# Mutations in a minibinder against an OsmC family protein

A glycine lay within a helix of the target, an OsmC family protein from Lactobacillaceae. Glycine has no side chain, so this part of the binding site presented bare backbone, with alanines beside it and charged residues farther out. Every structure here, and every gain or loss in binding, was a computational estimate rather than a measurement.

Target sequence: MGKYIISSKLRKVGAQVDTKTGIHQFIVDEPIAGHGTDAGPNPVQYLLSAVGSCLAITANDIARKHPEIQIKKFETKTTGETTQYQDGRSAVTKIVVQIHAETNLDEAGHKAFMHSVVKDCTVHETLKHAVPIELQFI

Starting binder sequence: GPFSAERLREALEEAERTQSPIIAAAIAVHLISKHLERFDEEVRRDVAEVRRLLREGMDEEEVYRALHRLLRRAVEREARAE

Modelled complex:
Amino acid sequence: MGKYIISSKLRKVGAQVDTKTGIHQFIVDEPIAGHGTDAGPNPVQYLLSAVGSCLAITANDIARKHPEIQIKKFETKTTGETTQYQDGRSAVTKIVVQIHAETNLDEAGHKAFMHSVVKDCTVHETLKHAVPIELQFI
Amino acid sequence: GPFSAERLREALEEAERTQSPIIAAAIAVHLISKHLERFDEEVRRDVAEVRRLLREGMDEEEVYRALHRLLRRAVEREARAE
């Protein structure tokens, strides 16, 4: 059972948010067109980055536990679409993850590996019931 | 390290501790396929069946049974080849 804590503190410059977790610190912001200062990714971009990053880290964890599996490449490109509703709310309503992964396994084994990566990915498991996520294995 | 039946058993045991016969099957197919010339037609058919199951649904119970059959035969064939 894991517990994760993040603090967020609104700054007085643009839309900058001073964000901290443990010893790590980063700025969340908005683009200038969104009344920010473009000093860091916005919240949607951080959400999308977590999807691709979790997949890559999960792949690494499996390969670390099974030295017969060697990852030669694991790269993702994650895009998200937002929808604005008539009542003014908005949400990410579609996520697409392009995954370019190369391993030492044959085609069947590679497919099994990728299936396990997706199944074990915490962020994918968390989000899949709230927003459609399309995985493209290229 | 070189291929051996003991290495296959170790990989299977490790994968079963994580409760994922899918990864164990991928590893077993990988290891045995590098040395197919050492095995007879029955083992080669078992490899093909495991590959088929990994491509066509990955039902864990079916994969486990096919994997167990493959490993039993591979170990028996290695022992007899001595």

The binder met the site mainly through helices 2 and 3 and the loop after them. Each mutant was built from and compared with the template, the best design up to that point.

## Glu14 to Arg and Met58 to Val

Carrying Glu14 to Arg and Met58 to Val, the binder was predicted to be weaker than the template. Glu14, in helix 1, had only grazed target Lys65 and His66, whereas the loop residue Met58 had rested against target Lys111, Ala112 and His115. The mutant could not be placed reliably. The larger footprint of Met58 made its loss the likelier cause, although this pair alone could not establish that.

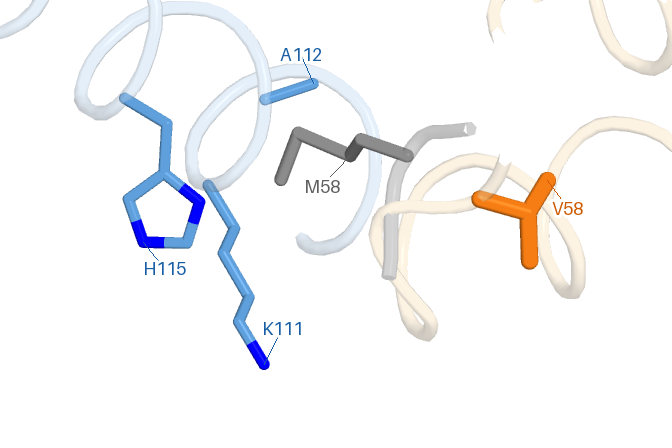
Met58 to Val, with the old side chain in gray, the new one in orange, and target Lys111, Ala112 and His115 in blue. These views use one predicted model apiece and draw its polar contacts as dashes; the description keeps to bonds found in a majority of the models.

## Ile23 to Pro, Ile27 to Val, Leu53 to Ala and Arg72 to Tyr

For Ile23 to Pro, Ile27 to Val, Leu53 to Ala and Arg72 to Tyr, predicted binding went down. In helix 2, Ile23 had nestled among target Ile62, His66, Ile69, Phe113 and Ser116, and Ile27 had met target His66, Glu68 and Ile69. Leu53 and Arg72 had made no lasting contact. No dependable complex emerged. Proline was the main suspect, since it would both remove a hydrophobic anchor and strain the helix.

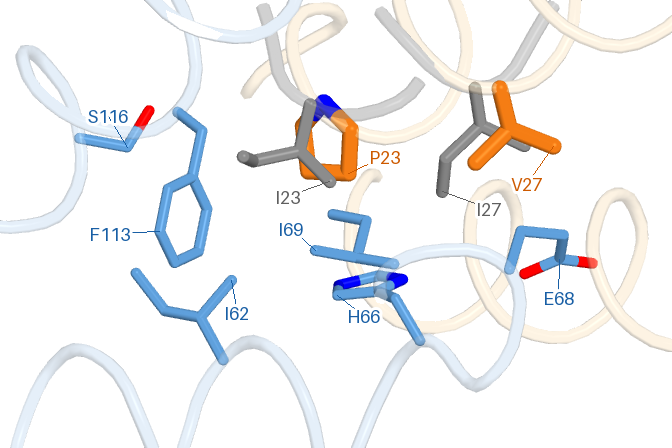
Ile23 to Pro and Ile27 to Val, overlaid on the template's pose near target Ile62, His66, Ile69 and Phe113.

## Leu31 to Pro

The Leu31 to Pro mutation hurt computed binding. Leu31, in helix 2, had leaned on target Glu68, and the mutant had no clear binding position. Proline lacks the backbone hydrogen that a helix uses for hydrogen bonding, so either distortion or the loss of leucine could have been responsible.

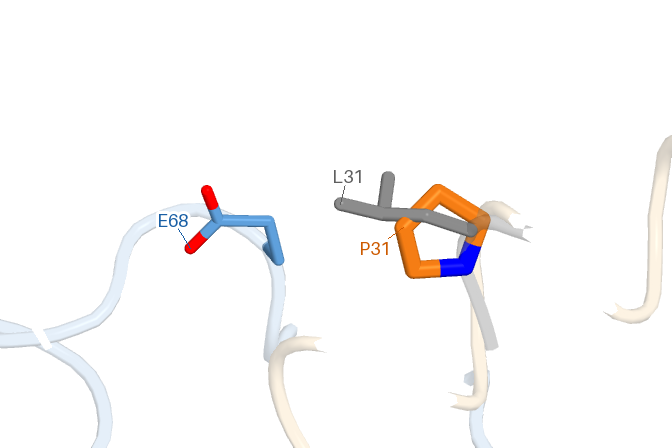
Leu31 to Pro, overlaid on the template's pose beside target Glu68.

## Leu31 to Asn

With Leu31 to Asn, the binder was expected to be weaker than the template. Its placement was again uncertain, so the problem was not peculiar to proline. Neither replacement favors a helix or matches leucine's nonpolar reach toward target Glu68, and either shortcoming would fit both results.

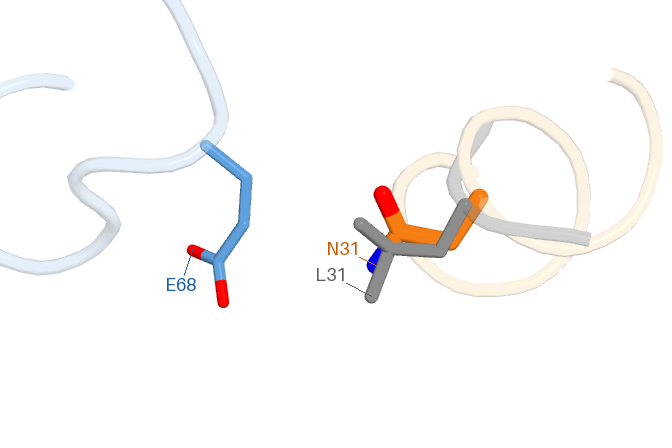
Leu31 to Asn beside target Glu68.

## Met58 to Val

For Met58 to Val alone, the prediction was reduced binding. No trustworthy arrangement was found, showing that this mutation was harmful even with Glu14 intact. Short, branched valine probably could not stretch across target Lys111, Ala112 and His115 as flexible methionine had.

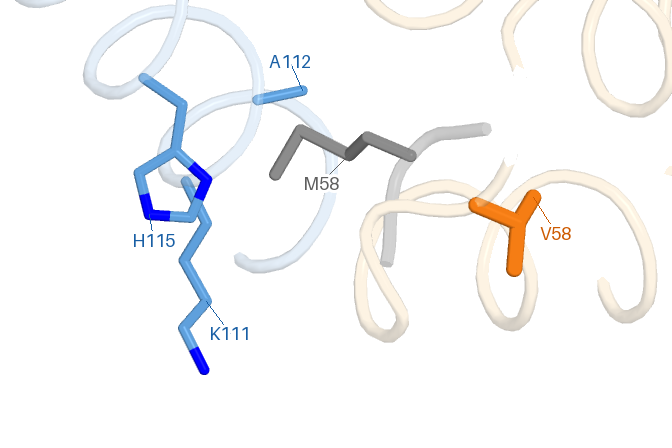
Met58 to Val beside target Lys111, Ala112 and His115.

## Gln19 to Thr, Ala24 to Leu, Ile27 to Val and Arg51 to Leu

Together, Gln19 to Thr, Ala24 to Leu, Ile27 to Val and Arg51 to Leu helped predicted binding, and this mutant became the template. Loop position 19 still had no stable contact, Leu24 newly brushed target His66, and Val27 preserved the packing against target His66, Glu68 and Ile69.

In helix 3, Arg51 had formed a salt bridge with target Asp106 and lain against Ala108, whereas Leu51 only skimmed them. Binder His30 also lost contact with target Asn104. These contacts did not explain the gain, and no single mutation could be credited.

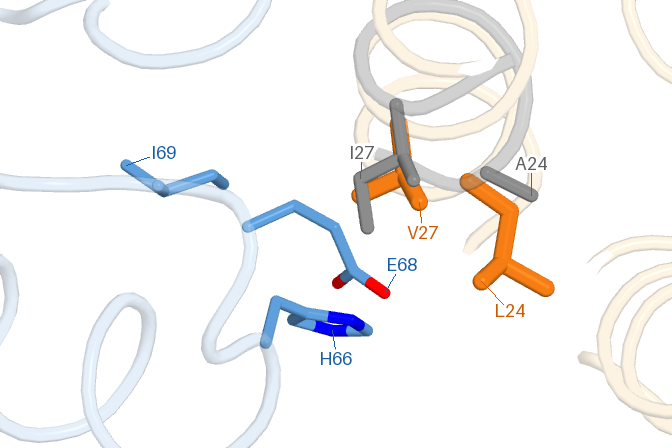
Ile27 to Val and Ala24 to Leu near target His66, Glu68 and Ile69.

## Ala26 to Ser

Carrying Ala26 to Ser, the binder was predicted to be far weaker than the template. The methyl group of Ala26, in helix 2, had sat directly on target Gly109, and the mutant found no convincing fit. Serine adds only a hydroxyl, but so close an approach probably left little room for it, and burying a polar group without a partner is costly.

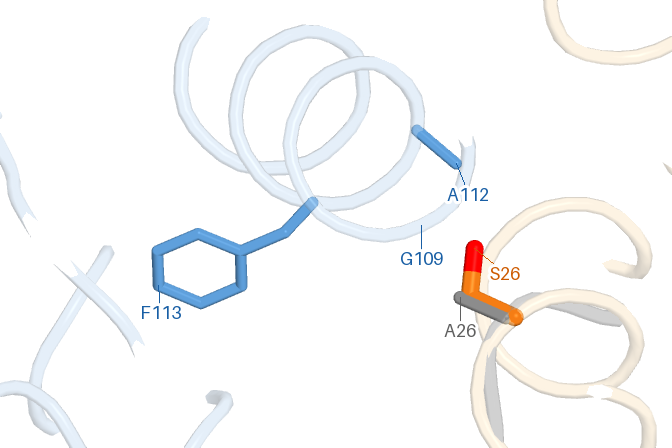
Ala26 to Ser, overlaid on the template's pose near target Gly109, Ala112 and Phe113.

## Ala11 to Leu and His30 to Ala

For Ala11 to Leu and His30 to Ala, computed binding rose sharply, and both were carried forward. Position 11, in helix 1, had no persistent target contact before or after. His30, in helix 2, had pressed on target Leu105, while Ala30 lightly touched target Leu105 and Glu68. Packing was also lost between binder Arg7 and target Glu68, and between binder Ile23 and target His66.

Added contact was therefore no explanation. Removing a bulky ring may have let helix 2 settle, or leucine may have steadied the binder's fold, but the two were not tested separately.

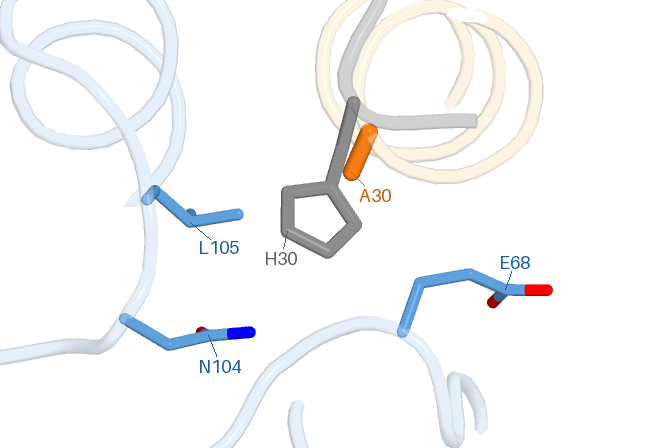
His30 to Ala near target Glu68, Asn104 and Leu105.

## Arg7 to Met

The Arg7 to Met mutation badly hurt modelled binding. From helix 1, Arg7 had made a hydrogen bond to target His66 and a salt bridge with target Glu68. Methionine is long but uncharged and can replace neither interaction, which plausibly explained why no well-defined complex appeared.

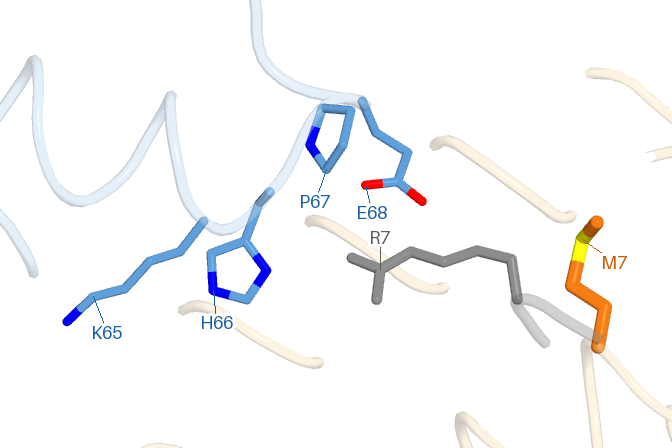
Arg7 to Met near target Lys65, His66, Pro67 and Glu68.

## Leu51 to Lys

With Leu51 to Lys, the binder was predicted to be stronger, and it became the template. Where leucine had made glancing contact, lysine formed a salt bridge with target Asp106 and packed against target Ala108, as the original arginine had. This isolated change suggested that the position suited a long carbon chain ending in a positive charge.

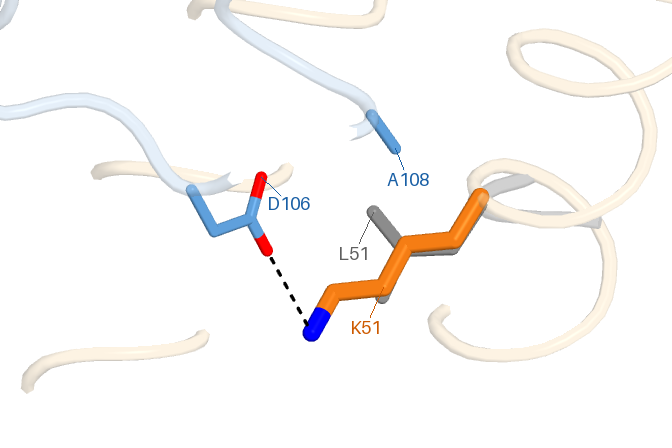
Leu51 to Lys beside target Asp106 and Ala108.

## Glu14 to Ser and Met58 to Tyr

For Glu14 to Ser and Met58 to Tyr, predicted binding fell steeply. Position 14 lost its faint contact with target His66. Tyr58 still covered target Lys111, Ala112 and His115 and added a hydrogen bond to the Lys111 backbone. Binder Arg7 regained a hydrogen bond to target His66, while binder Lys51 stopped packing against target Ala108. The contacts did not account for so large a drop, and new hydrogen bonds were evidently no guarantee of improvement.

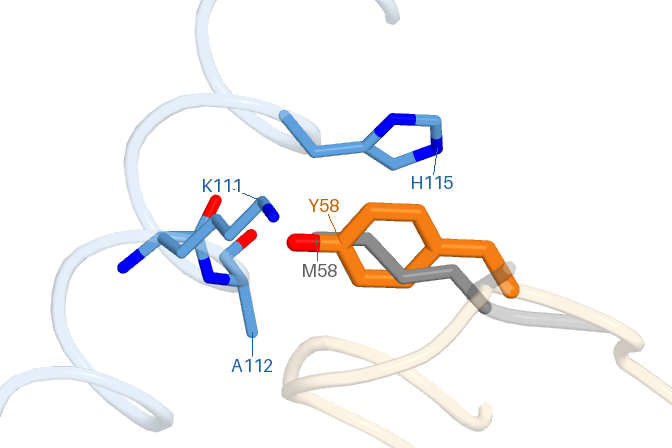
Met58 to Tyr beside target Lys111, Ala112 and His115.

## Ala26 to Thr, Leu54 to Gln, Arg55 to Tyr and Met58 to Phe

Combining Ala26 to Thr, Leu54 to Gln, Arg55 to Tyr and Met58 to Phe greatly hurt computed binding. Thr26 reached target Leu105 as well as Gly109, and Phe58 kept methionine's partners. In helix 3, Gln54 retained target Ala112 but lost Ala108. Tyr55 lay against target Glu107, giving up Ala108 and a backbone hydrogen bond with Lys111. Binder Lys51 also left target Ala108. Crowding at position 26 or a loosened helix 3 could each have contributed.

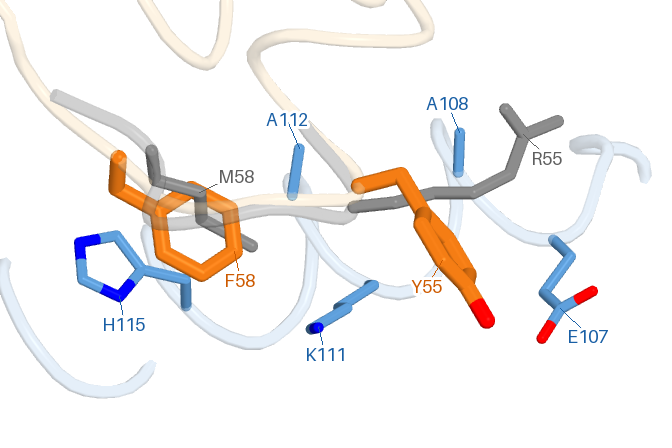
Met58 to Phe and Arg55 to Tyr near target Glu107, Ala108, Lys111, Ala112 and His115.

## Leu54 to Arg

Carrying Leu54 to Arg, the binder was expected to be much weaker than the template. Leu54 had covered target Ala108 and Ala112, and the mutant could not be positioned with any certainty. Alanine methyl groups offer nothing to a charged or polar side chain, a likely reason that also fitted the earlier mutant containing Gln54.

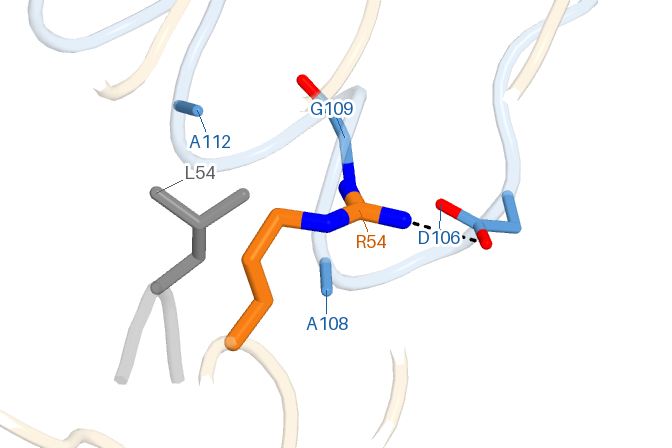
Leu54 to Arg near target Asp106, Ala108, Gly109 and Ala112.

## Arg7 to Glu and Ala26 to Val

For Arg7 to Glu and Ala26 to Val, the prediction was a large loss of binding. Glu7 put a negative charge near target Glu68, where a salt bridge had been. Val26 touched target Ile69, Leu105 and Ala112 in addition to Gly109, while binder Val27 lost target Ile69. Charge repulsion and wedging by the larger valine were both plausible causes.

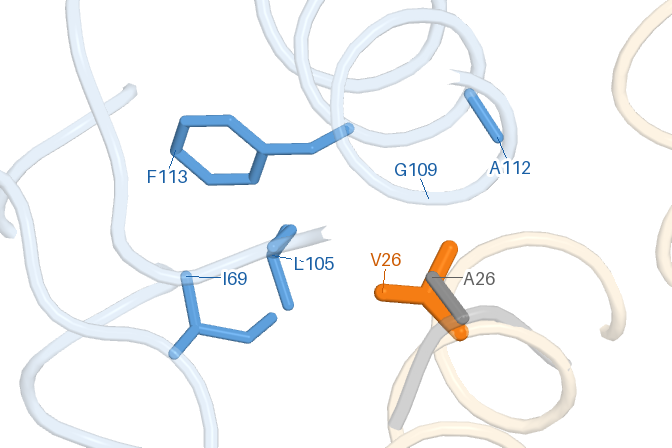
Ala26 to Val among target Ile69, Leu105, Gly109, Ala112 and Phe113.

## Glu14 to Leu, Leu24 to Asn, Val27 to Ala and Val29 to His

The set of Glu14 to Leu, Leu24 to Asn, Val27 to Ala and Val29 to His severely hurt predicted binding. Leu14 no longer grazed target His66, though Asn24 still did. Ala27 kept target His66 but lost Glu68 and Ile69, and His29 turned a marginal contact with target Asp106 into a hydrogen bond. Binder Ile23 regained target His66, while binder Ala26 came off target Gly109. Helix 2 may have shifted, sacrificing packing that the new bond could not repay.

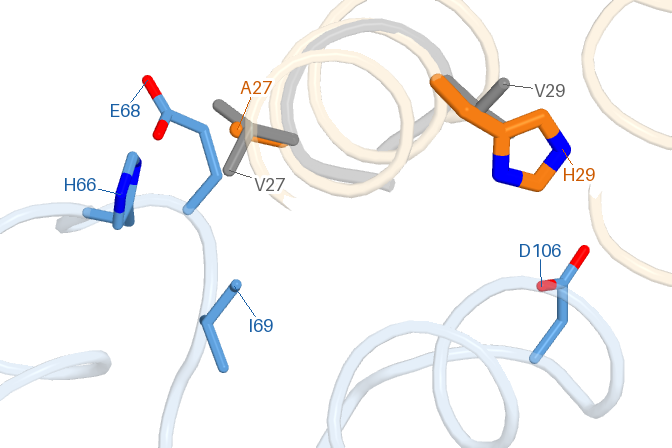
Val27 to Ala and Val29 to His near target His66, Glu68, Ile69 and Asp106.

## Arg7 to Met and Met58 to Trp

With Arg7 to Met and Met58 to Trp, the binder was modelled as far weaker than the template. Arg7 had paired with target Glu68, and Met58 had spanned target Lys111, Ala112 and His115. The mutant yielded no reliable complex. Because Arg7 to Met alone had been very damaging in an earlier template, little could be concluded about tryptophan.

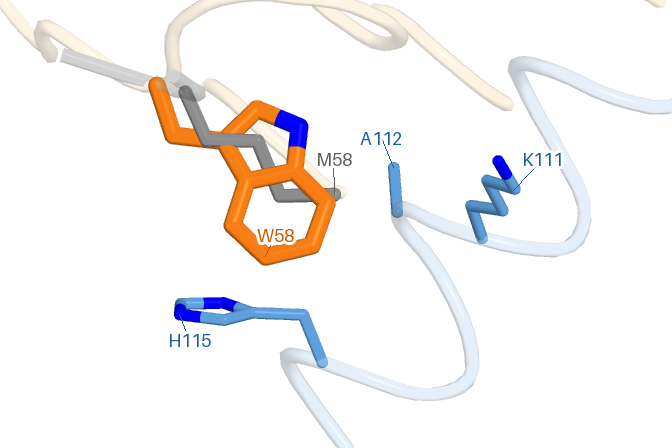
Met58 to Trp beside target Lys111, Ala112 and His115.

## The resulting design and the target's preferences

The best design was the mutant made by Leu51 to Lys. Relative to the start, it carried Ala11 to Leu, Gln19 to Thr, Ala24 to Leu, Ile27 to Val, His30 to Ala and Arg51 to Lys. It was predicted to bind far better than the start, and its interface was modelled with confidence.

Final binder sequence: GPFSAERLRELLEEAERTTSPIILAAVAVALISKHLERFDEEVRRDVAEVKRLLREGMDEEEVYRALHRLLRRAVEREARAE

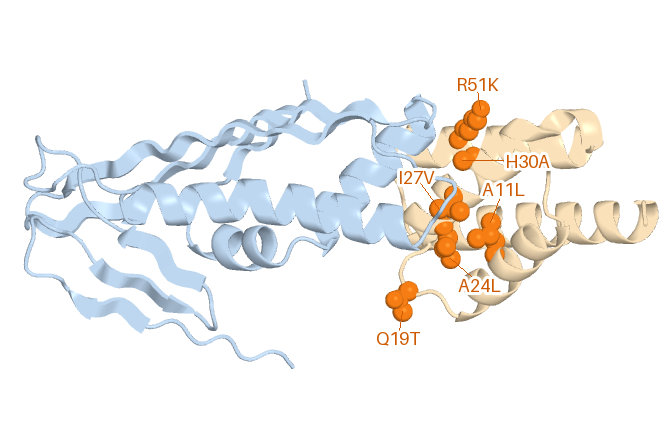
The final complex, with the target in pale blue, the binder in pale orange, and side chains that differ from the start as orange spheres.

The predictions favored a closely fitted nonpolar center. On binder helix 2, this meant small Ala26 over target Gly109, Ile22 against Ala112 and His115, Ile23 against Ile62, Phe113 and Ser116, and Val27 against His66, Glu68 and Ile69. Alongside, binder Leu54 covered target Ala108 and Ala112, and flexible Met58 spanned target Lys111, Ala112 and His115. Alanine at binder position 30 was favored in company with Leu11.

At the rim, the favored design matched charges, pairing binder Arg7, Lys51 and Glu60 with target Glu68, Asp106 and Lys119, respectively. Binder Arg55 added packing against target Ala108 and a backbone hydrogen bond with Lys111. Binder Ile22 and Glu60 were never varied, so their roles rested on contacts alone.

The predictions argued directly against serine at binder position 26, arginine at 54, valine at 58, methionine at 7, and proline or asparagine at 31. Larger residues at 26, proline at 23, alanine at 27 and aromatic rings at 58 also looked best avoided, although these were seen only in combination with other mutations.